The target is a bacterial cupin domain-containing protein.

Target sequence: MQLIRASERIPSGAKPPSGGRFHGRASMRALHQTDAKSQVSFVHFEPGAHTMWHTHSGGQVLHIVEGNARVRTWGDKTHELAAGDTAIAPPGEKHWHGASLDAAMTQLAITSGETSWLEDV

Starting minibinder: SLREELLRRLRRLKPIGERIVRRAREKYGDRLSSAIILHIVGELPAVIVTLRVDGKVILTLVIINSEGEIKIFEYVSPNSN

Predicted starting complex, target first:
């Protein structure tokens, strides 16, 4: 058994997510990358910050660690999530996510496959 | 099939999640106000164990990569209550 501790919310090595399209401020700490192009990361969003519309060819798991989140699948309404809630975007599902308007949010993200960034929200 | 392989990998993770909860009950006793195990089937099979101890969140993520390696990540929130 191997332990890799993620003890800080925004460690000194955290930086804005590269290659993605965001409104507002976000920072990411990548913890692990697998051979199957799955990435494990913690992502912190300032209040009101969010991604643009996108897909992941291998899907995405978003587990809300702290704060409140907003998530939306194309053609659906915006859903609010609290700490402890999980959103699972299937492969190819167009969605966006981020913090609530009023509170910052920290999420654990398991992101698989290739990311396709689409239009602005 | 790919789904069967992902489920087989997840089955290797389940005892780890259960052991984490069992050890937490022994360690924290009545201070442990909740323990939730979430099993995720996907490209990266995972188990998330979320404990609440004295108003603090302790989250353990257990994954198994395609090489069969088990990785464990722990997050401890500050007590915000």
């Amino acid at each position: 058994m191997q332990l890799i501790r993620a003890s800080e919310r925004i460690p000194s090595g955290a930086k804005p997510p590269s290659g993605g399209r965001f409104h507002g401020r976000a920072s990411m700490r990548a913890l692990h990358q697998t051979d199957a192009k799955s990435q494990v990361s913690f992502v912190h969003f300032e209040p009101g910050a969010h991604t643009m519309w996108h897909t992941h060819s291998g899907g995405q798991v978003l587990h809300i660690v702290e704060g409140n989140a907003r998530v939306r699948t194309w053609g659906d309404k915006t859903h609010e999530l609290a700490a402890g809630d999980t959103a699972i975007a299937p492969p190819g599902e167009k969605h966006w996510h981020g913090a609530s308007l009023d509170a910052a949010m920290t999420q654990l993200a398991i992101t698989s496959g290739e990311t396709s960034w689409l239009e602005d929200v | 099939s790919l789904r069967e392989e992902l489920l087989r990998r997840l089955r290797r993770l389940k005892p780890i999640g259960e052991r984490i909860v069992r050890r937490a009950r022994e360690k924290y006793g009545d201070r442990l106000s909740s323990a939730i195990i979430l099993h995720i089937v996907g490209e990266l099979p995972a188990v998330i164990v979320t404990l609440r101890v004295d108003g603090k969140v302790i989250l353990t993520l257990v994954i198994i990569n395609s090489e069969g390696e088990i990785k464990i990540f722990e997050y401890v929130s500050p007590n915000s209550n």

All structures and binding outcomes here are computed from modelled interfaces, not measured.

Q: The first round puts glutamate in place of the binder's Arg19 and phenylalanine in place of His39, neither of which steadily touches the target. Is this variant worth pursuing for binding?

A: Not for binding; it is predicted to be about unchanged. Neither new side chain finds a steady partner, which may explain why. The starting design remains the current lead.

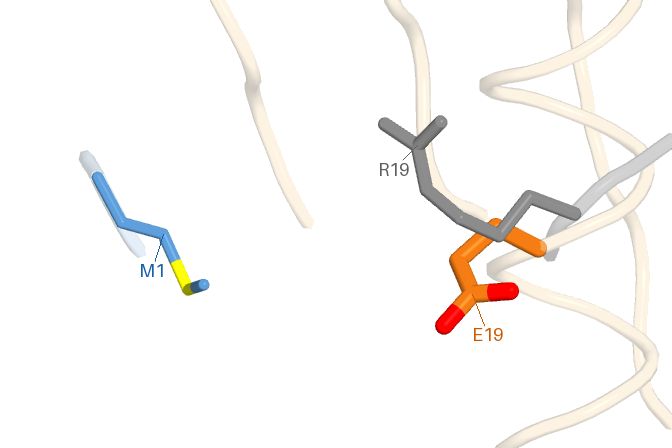
Glutamate in place of Arg19, with target Met1; old side chains are gray, new ones orange and target residues blue. Each close-up shows one of several predicted models, with close polar atoms joined by dashes; the text counts only contacts that most of the models share.

Q: Binder Leu59 grazes target His63, Val65 and Leu108. With arginine in its place, is binding up, down or flat?

A: Far down, by prediction, with no reliable bound arrangement. A long, charged side chain probably suits this largely nonpolar patch poorly.

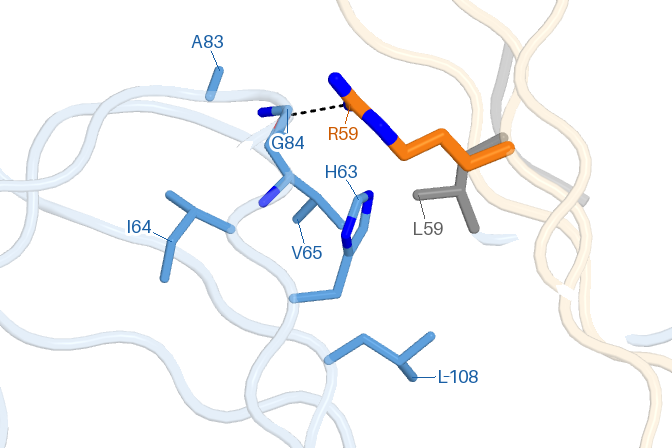
Arginine in place of Leu59, with target His63, Val65 and Leu108.

Q: Binder Ile48 rests against target His63, and binder Leu61 against target Leu108. With tyrosine in place of Ile48 and valine in place of Leu61, is affinity gained or lost?

A: Much predicted affinity is lost, and the binder cannot be placed with confidence. Tyrosine may crowd the interface or valine may leave a gap; their effects cannot be separated.

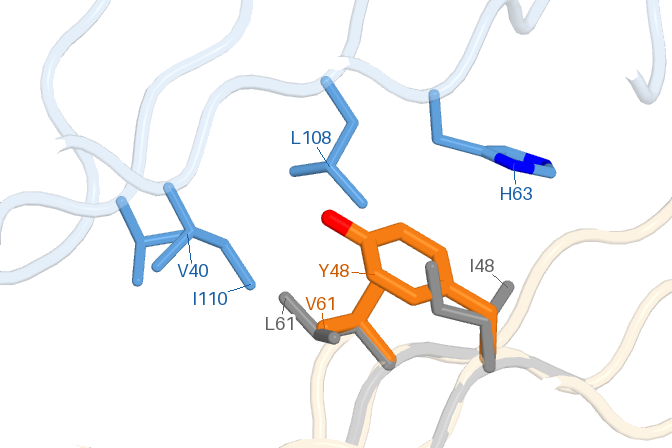
Tyrosine in place of Ile48 and valine in place of Leu61, overlaid on the earlier pose, with target His63 and Leu108.

Q: Now take tyrosine in place of Leu61, next to target Leu108, and lysine in place of Pro78, which brushes target Glu66. Would the binder lose its grip?

A: Yes, its predicted grip loosens greatly. No dependable complex emerges, so there are no contacts to show which replacement is responsible.

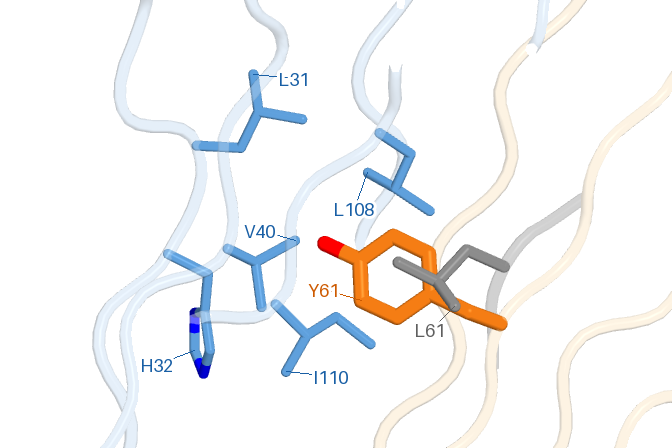
Tyrosine in place of Leu61, with target Val40, Leu108 and Ile110.

Q: Is asparagine in place of Leu59, which lightly touches target His63, Val65 and Leu108, tolerated without loss of affinity?

A: No, predicted affinity falls steeply, and the binding geometry is uncertain. Since both a small polar residue and a long charged one fare badly, leucine's hydrophobicity probably matters, perhaps also for the binder's own fold.

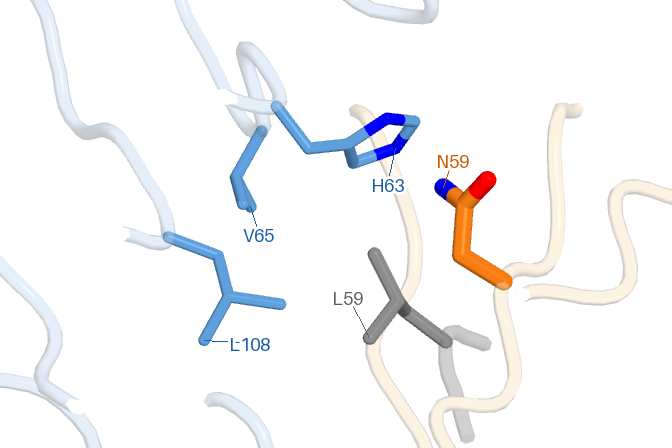
Asparagine in place of Leu59, with target His63, Val65 and Leu108.

Q: Is a variant with methionine in place of Ile48, the neighbour of target His63, worth pursuing?

A: No, it is predicted to bind worse. Methionine keeps target His63 and reaches Thr86, but binder Lys71 and Ile72 lose their hydrogen bonds to target Gln2. The longer side chain may disturb how the binder sits.

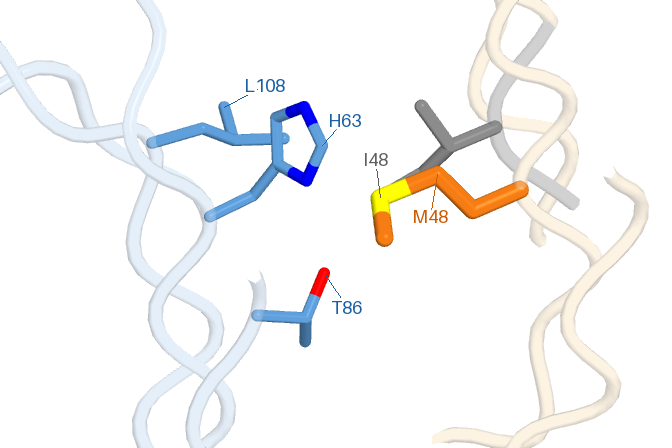
Methionine in place of Ile48, with target His63, Thr86 and Leu108.

Q: Binder Leu61 and Ile63 lean on target Leu108 and His32, respectively. Up, down or flat: binding with glutamate in place of Leu61 and lysine in place of Ile63?

A: Sharply down in the prediction, which offers no trustworthy placement. Burying charges where hydrocarbon side chains sat is a likely cost.

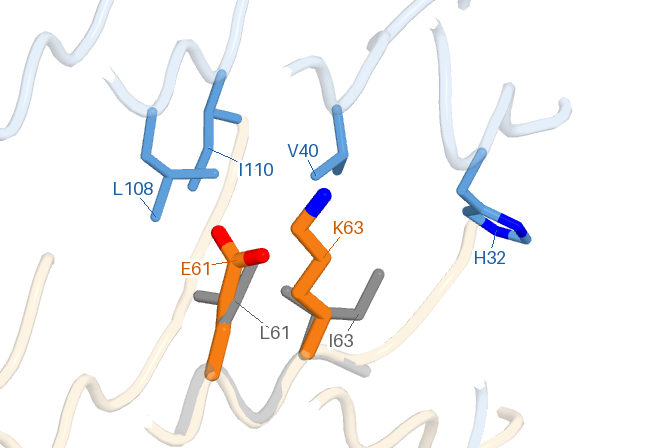
Glutamate in place of Leu61 and lysine in place of Ile63, overlaid on the earlier pose, with target His32 and Leu108.

Q: Binder Ile40 meets target Val61, while binder Leu44 lies against target Thr34, Ser38 and Ile110. Does the design gain or lose affinity with valine in place of Ile40 and histidine in place of Leu44?

A: It loses a great deal of predicted affinity, and its position is unresolved. Either the shorter valine or the more polar histidine could weaken nonpolar packing.

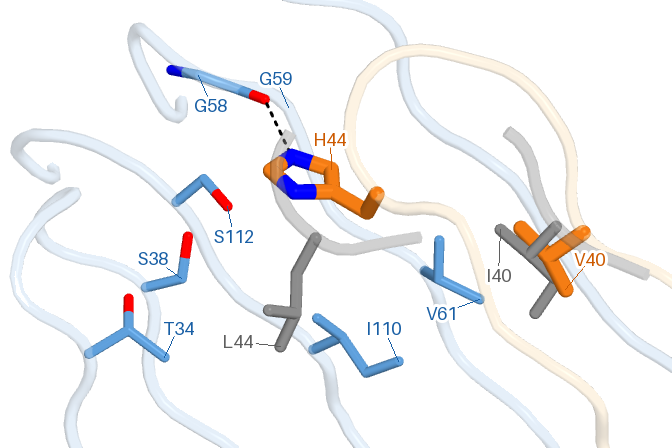
Valine in place of Ile40 and histidine in place of Leu44, with target Thr34, Ser38, Val61 and Ile110.

Q: Binder Phe73 nestles against target Ile4, Leu31 and His32. Binder Tyr75 contacts target Phe42 and Val65 and hydrogen-bonds to Glu66. Would tryptophan in place of Phe73 and glutamate in place of Tyr75 loosen the grip?

A: Yes, the modelled grip loosens severely, leaving no convincing complex. Tryptophan may be too bulky, while glutamate gives up aromatic packing and could repel target Glu66.

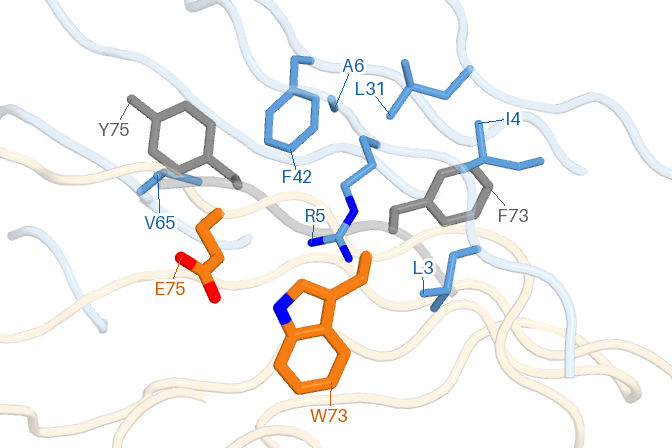
Tryptophan in place of Phe73 and glutamate in place of Tyr75, overlaid on the earlier pose, with target Ile4, Leu31, Phe42 and Val65.

Q: Is phenylalanine in place of Leu61, beside target Leu108, tolerated together with lysine in place of Pro78, which skims target Glu66?

A: No, predicted affinity is lost. Phenylalanine contacts target Val40, Leu108 and Ile110, but lysine approaches the likewise positive target Arg9. The loss is smaller than with tyrosine and the same lysine, suggesting that a hydroxyl is unwelcome in this greasy spot.

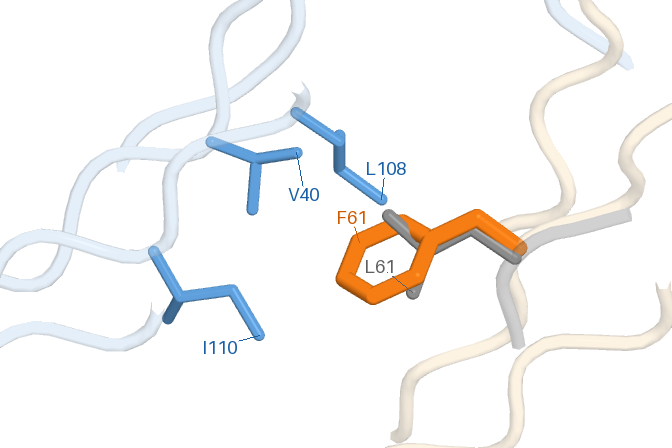
Phenylalanine in place of Leu61, with target Val40, Leu108 and Ile110.

Q: Binder Arg52 just reaches target Ala83, and binder Glu67 sits near the similarly charged target Asp35. Is tryptophan in place of Arg52, with leucine in place of Glu67, worth pursuing?

A: Not for binding, which is predicted to stay about level. Tryptophan covers target Ala83 and Gly84, and leucine removes the like-charge pairing, but binder Tyr75 loses its hold on target Glu66. These effects may cancel, and neither replacement is kept.

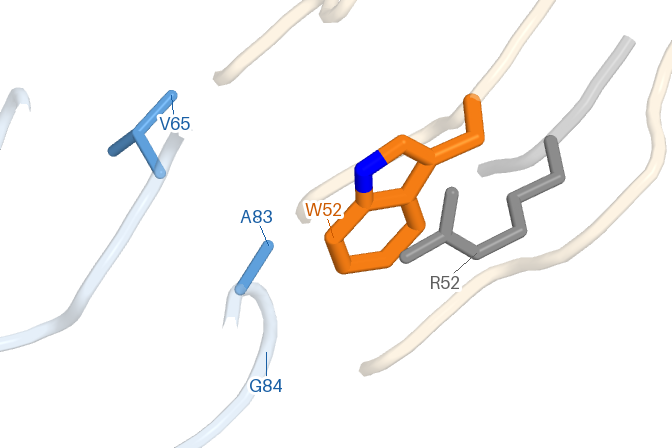
Tryptophan in place of Arg52, with target Val65, Ala83 and Gly84.

Q: Binder Arg52 and Ile70 make only glancing contact with target Ala83 and Gln2, respectively. Is binding up, down or flat with asparagine in place of Arg52 and lysine in place of Ile70?

A: Down, as computed. Neither new residue steadily touches the target, and binder Glu43 leaves target Ser112. These small changes do not clearly explain the loss.

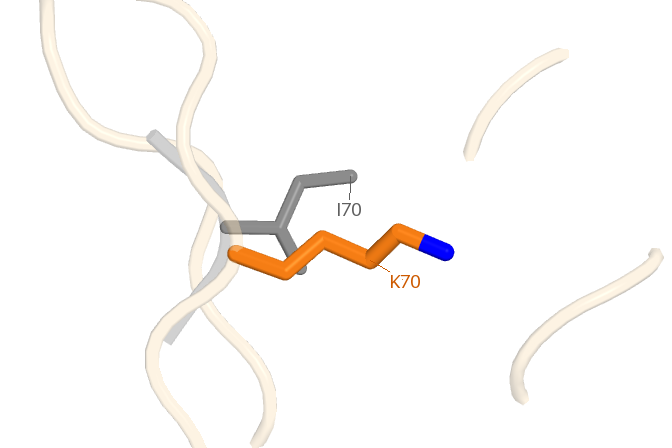
Lysine in place of Ile70, with no target residue close enough to draw.

Q: Does glutamate in place of Leu44, which contacts target Thr34, Ser38 and Ile110, gain or lose affinity against the current lead?

A: It loses predicted affinity. Glutamate hydrogen-bonds to target Thr34 and still meets Ser38, but gives up Ile110. The new bond probably cannot repay the cost of partly burying a charge.

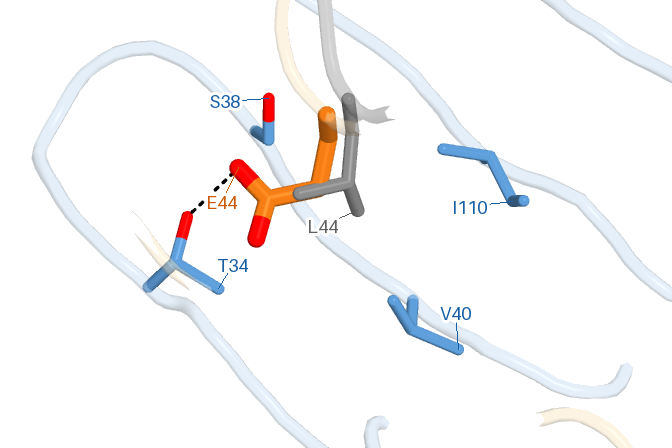
Glutamate in place of Leu44, with target Thr34, Ser38 and Ile110.

Q: Binder Glu67 lies near target Asp35. Binder Ile72 touches target Met1 and Leu3 and makes backbone hydrogen bonds with Gln2 and Ile4. Would aspartate in place of Glu67 and glycine in place of Ile72 loosen the grip?

A: No, the predicted grip tightens greatly, and this becomes the current lead. Aspartate stays near target Asp35, and glycine keeps only the backbone bond to target Gln2. The binder shifts: its Arg52 hydrogen-bonds to the backbone of target Ala83, and its Val57 and Thr60 meet target Ala83 and Val65, respectively. Glycine may let the strand settle differently, though neither replacement is tested alone.

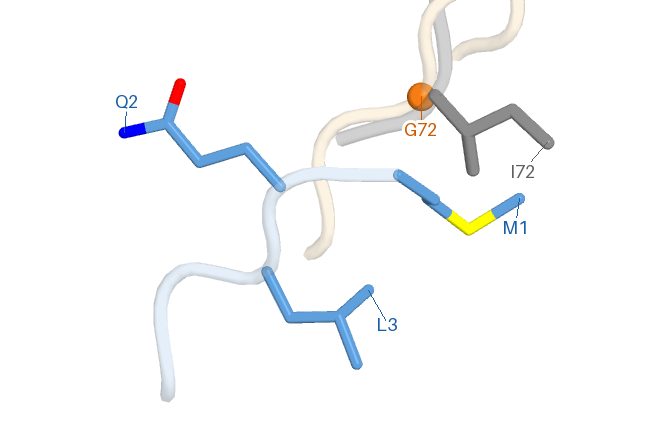
Glycine in place of Ile72, with target Met1, Gln2 and Leu3.

Q: In the current lead, Ser66 touches and hydrogen-bonds to target His32. Is aspartate in its place tolerated without loss of affinity?

A: Yes, and predicted affinity even improves, so it is carried forward. Aspartate keeps the hydrogen bond and contacts target Thr34. Binder Lys71 now also bonds to target His32, and binder Asp67 is no longer close to target Asp35. A better polar network with less repulsion is a plausible reason.

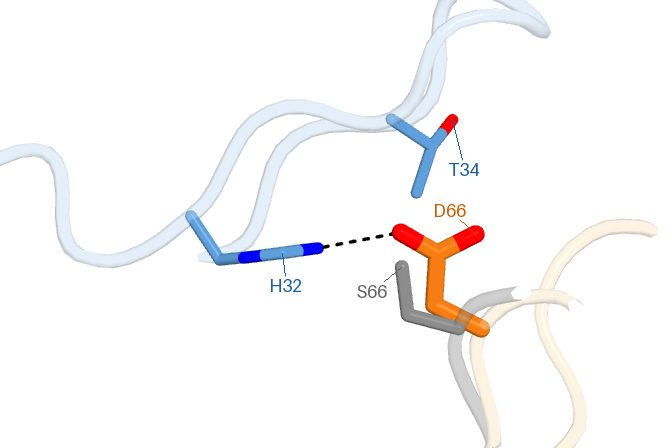
Aspartate in place of Ser66, with target His32 and Thr34.

Q: Binder Leu44 still meets target Thr34, Ser38 and Ile110, and binder Gly72 pairs with the backbone of target Gln2. Is glutamine in place of both worth pursuing?

A: No, it is predicted to bind far worse. The binder shifts, its Gln44 loses target Thr34, and its Gln72 loses the backbone bond. Hydrogen bonds to target His63 and Ala83 also vanish. Polarity at position 44 or restored bulk at 72 could be responsible.

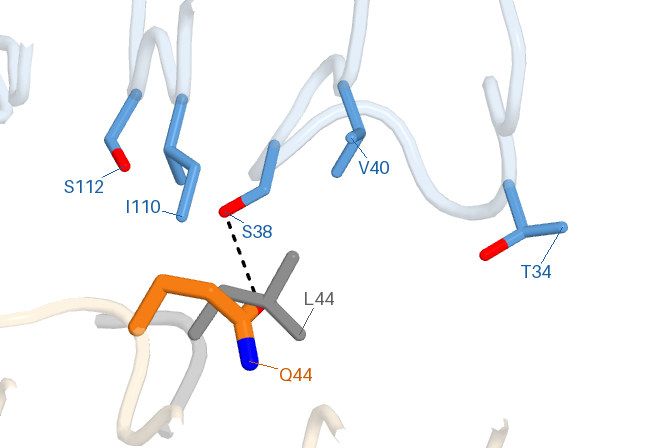
Glutamine in place of Leu44, with target Thr34, Ser38 and Ile110.

Q: Binder Ile37 and His39 have no consistent target partners. With glutamine in place of Ile37 and phenylalanine in place of His39, is affinity gained or lost?

A: Predicted affinity is gained, and both join the current lead. Glutamine hydrogen-bonds to target Thr86, and phenylalanine lies across target Val61, Thr86 and Ile88. Binder Val41 gains contacts while Leu38 and Ile40 lose theirs, suggesting that the strand presents its other face. The same phenylalanine finds no partner in the first round, so its role may depend on Gln37 or the intervening replacements.

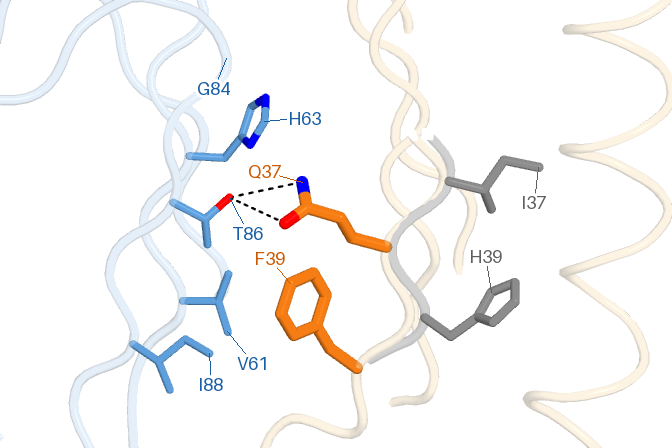
Glutamine in place of Ile37 and phenylalanine in place of His39, with the old binder overlaid on the new pose beside target Val61, Thr86 and Ile88.

Q: Binder Glu43 touches target Ala36. Binder Tyr75 sits among target Ala6, Phe42, Val65 and Thr106 and hydrogen-bonds to Glu66. Would arginine in place of Glu43 and isoleucine in place of Tyr75 loosen the grip?

A: Yes, the expected grip is far looser. Arginine meets target Ser112, isoleucine keeps only target Phe42, and the shifted binder loses the Gln37 bond to target Thr86. Losing tyrosine's ring and hydroxyl may remove an anchor, though arginine could contribute.

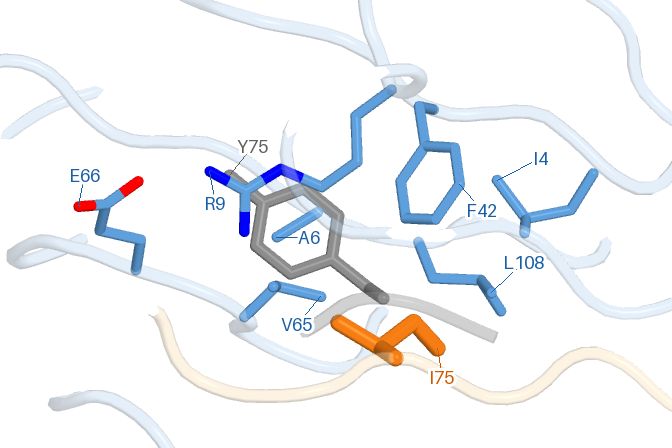
Isoleucine in place of Tyr75, with target Ala6, Phe42, Val65 and Glu66.

Q: Binder Leu44 now contacts target Thr34 and Ser38, and binder Val76 pairs with the backbone of target Ala6. Are glutamate in place of Leu44 and lysine in place of Val76 tolerated?

A: No, predicted affinity drops heavily. Glutamate again bonds to target Thr34, while lysine loses the backbone pairing and sits near the positive target Arg5. Glutamate alone is unfavorable in an earlier round, and repulsion may add to that cost.

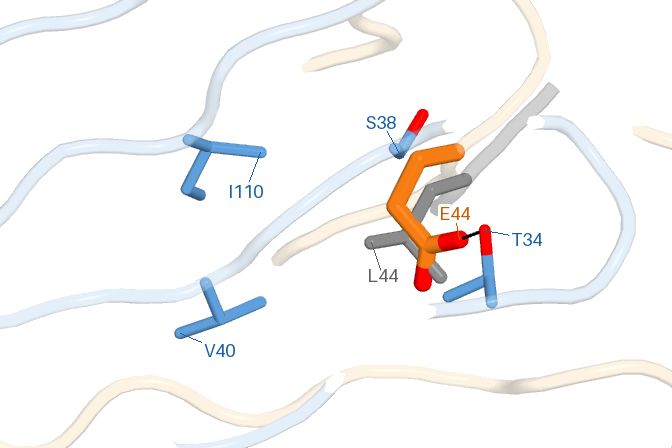
Glutamate in place of Leu44, with target Thr34, Ser38, Val40 and Ile110.

The best design overall carries Gln37, Phe39, Asp66, Asp67 and Gly72. It is predicted to bind far better than the start, with a confidently modelled interface.

Final sequence: SLREELLRRLRRLKPIGERIVRRAREKYGDRLSSAIQLFIVGELPAVIVTLRVDGKVILTLVIINDDGEIKGFEYVSPNSN

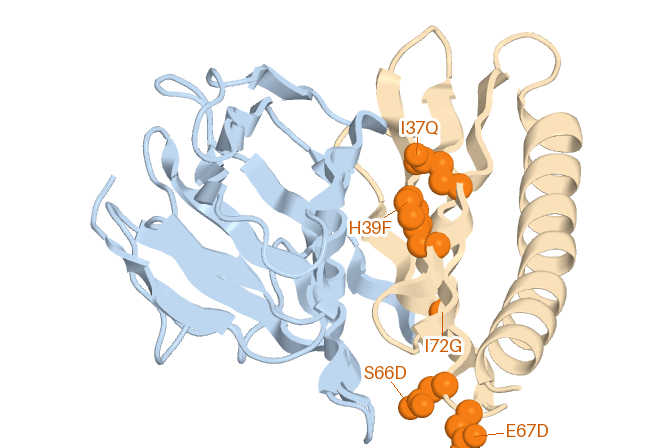
The final complex, with the target pale blue, the binder pale orange and side chains that differ from the start as orange spheres.

For this target, the predictions favor a binder strand whose positions 72, 74 and 76 pair with the backbone of target Gln2, Ile4 and Ala6, with glycine at 72 in the best designs. Aromatic residues supply broad contacts: binder Phe39 on target Val61 and Ile88, binder Phe73 on target Leu31 and His32, and binder Tyr75 among target Phe42, Val65 and Glu66.

They also favor keeping the binder's aliphatic Leu44, Ile48, Leu59 and Leu61. Polar groups fit where they have partners: binder Gln37 with target Thr86, binder Arg52 with the backbone of target Ala83, and binder Asp66 and Lys71 with target His32. The predictions argue against polar or charged residues at binder positions 44 and 59 and methionine at 48. Less certainly, because the replacements come in pairs, they discourage rings or charge at 61, removing Tyr75, and placing lysines near target Arg5 or Arg9.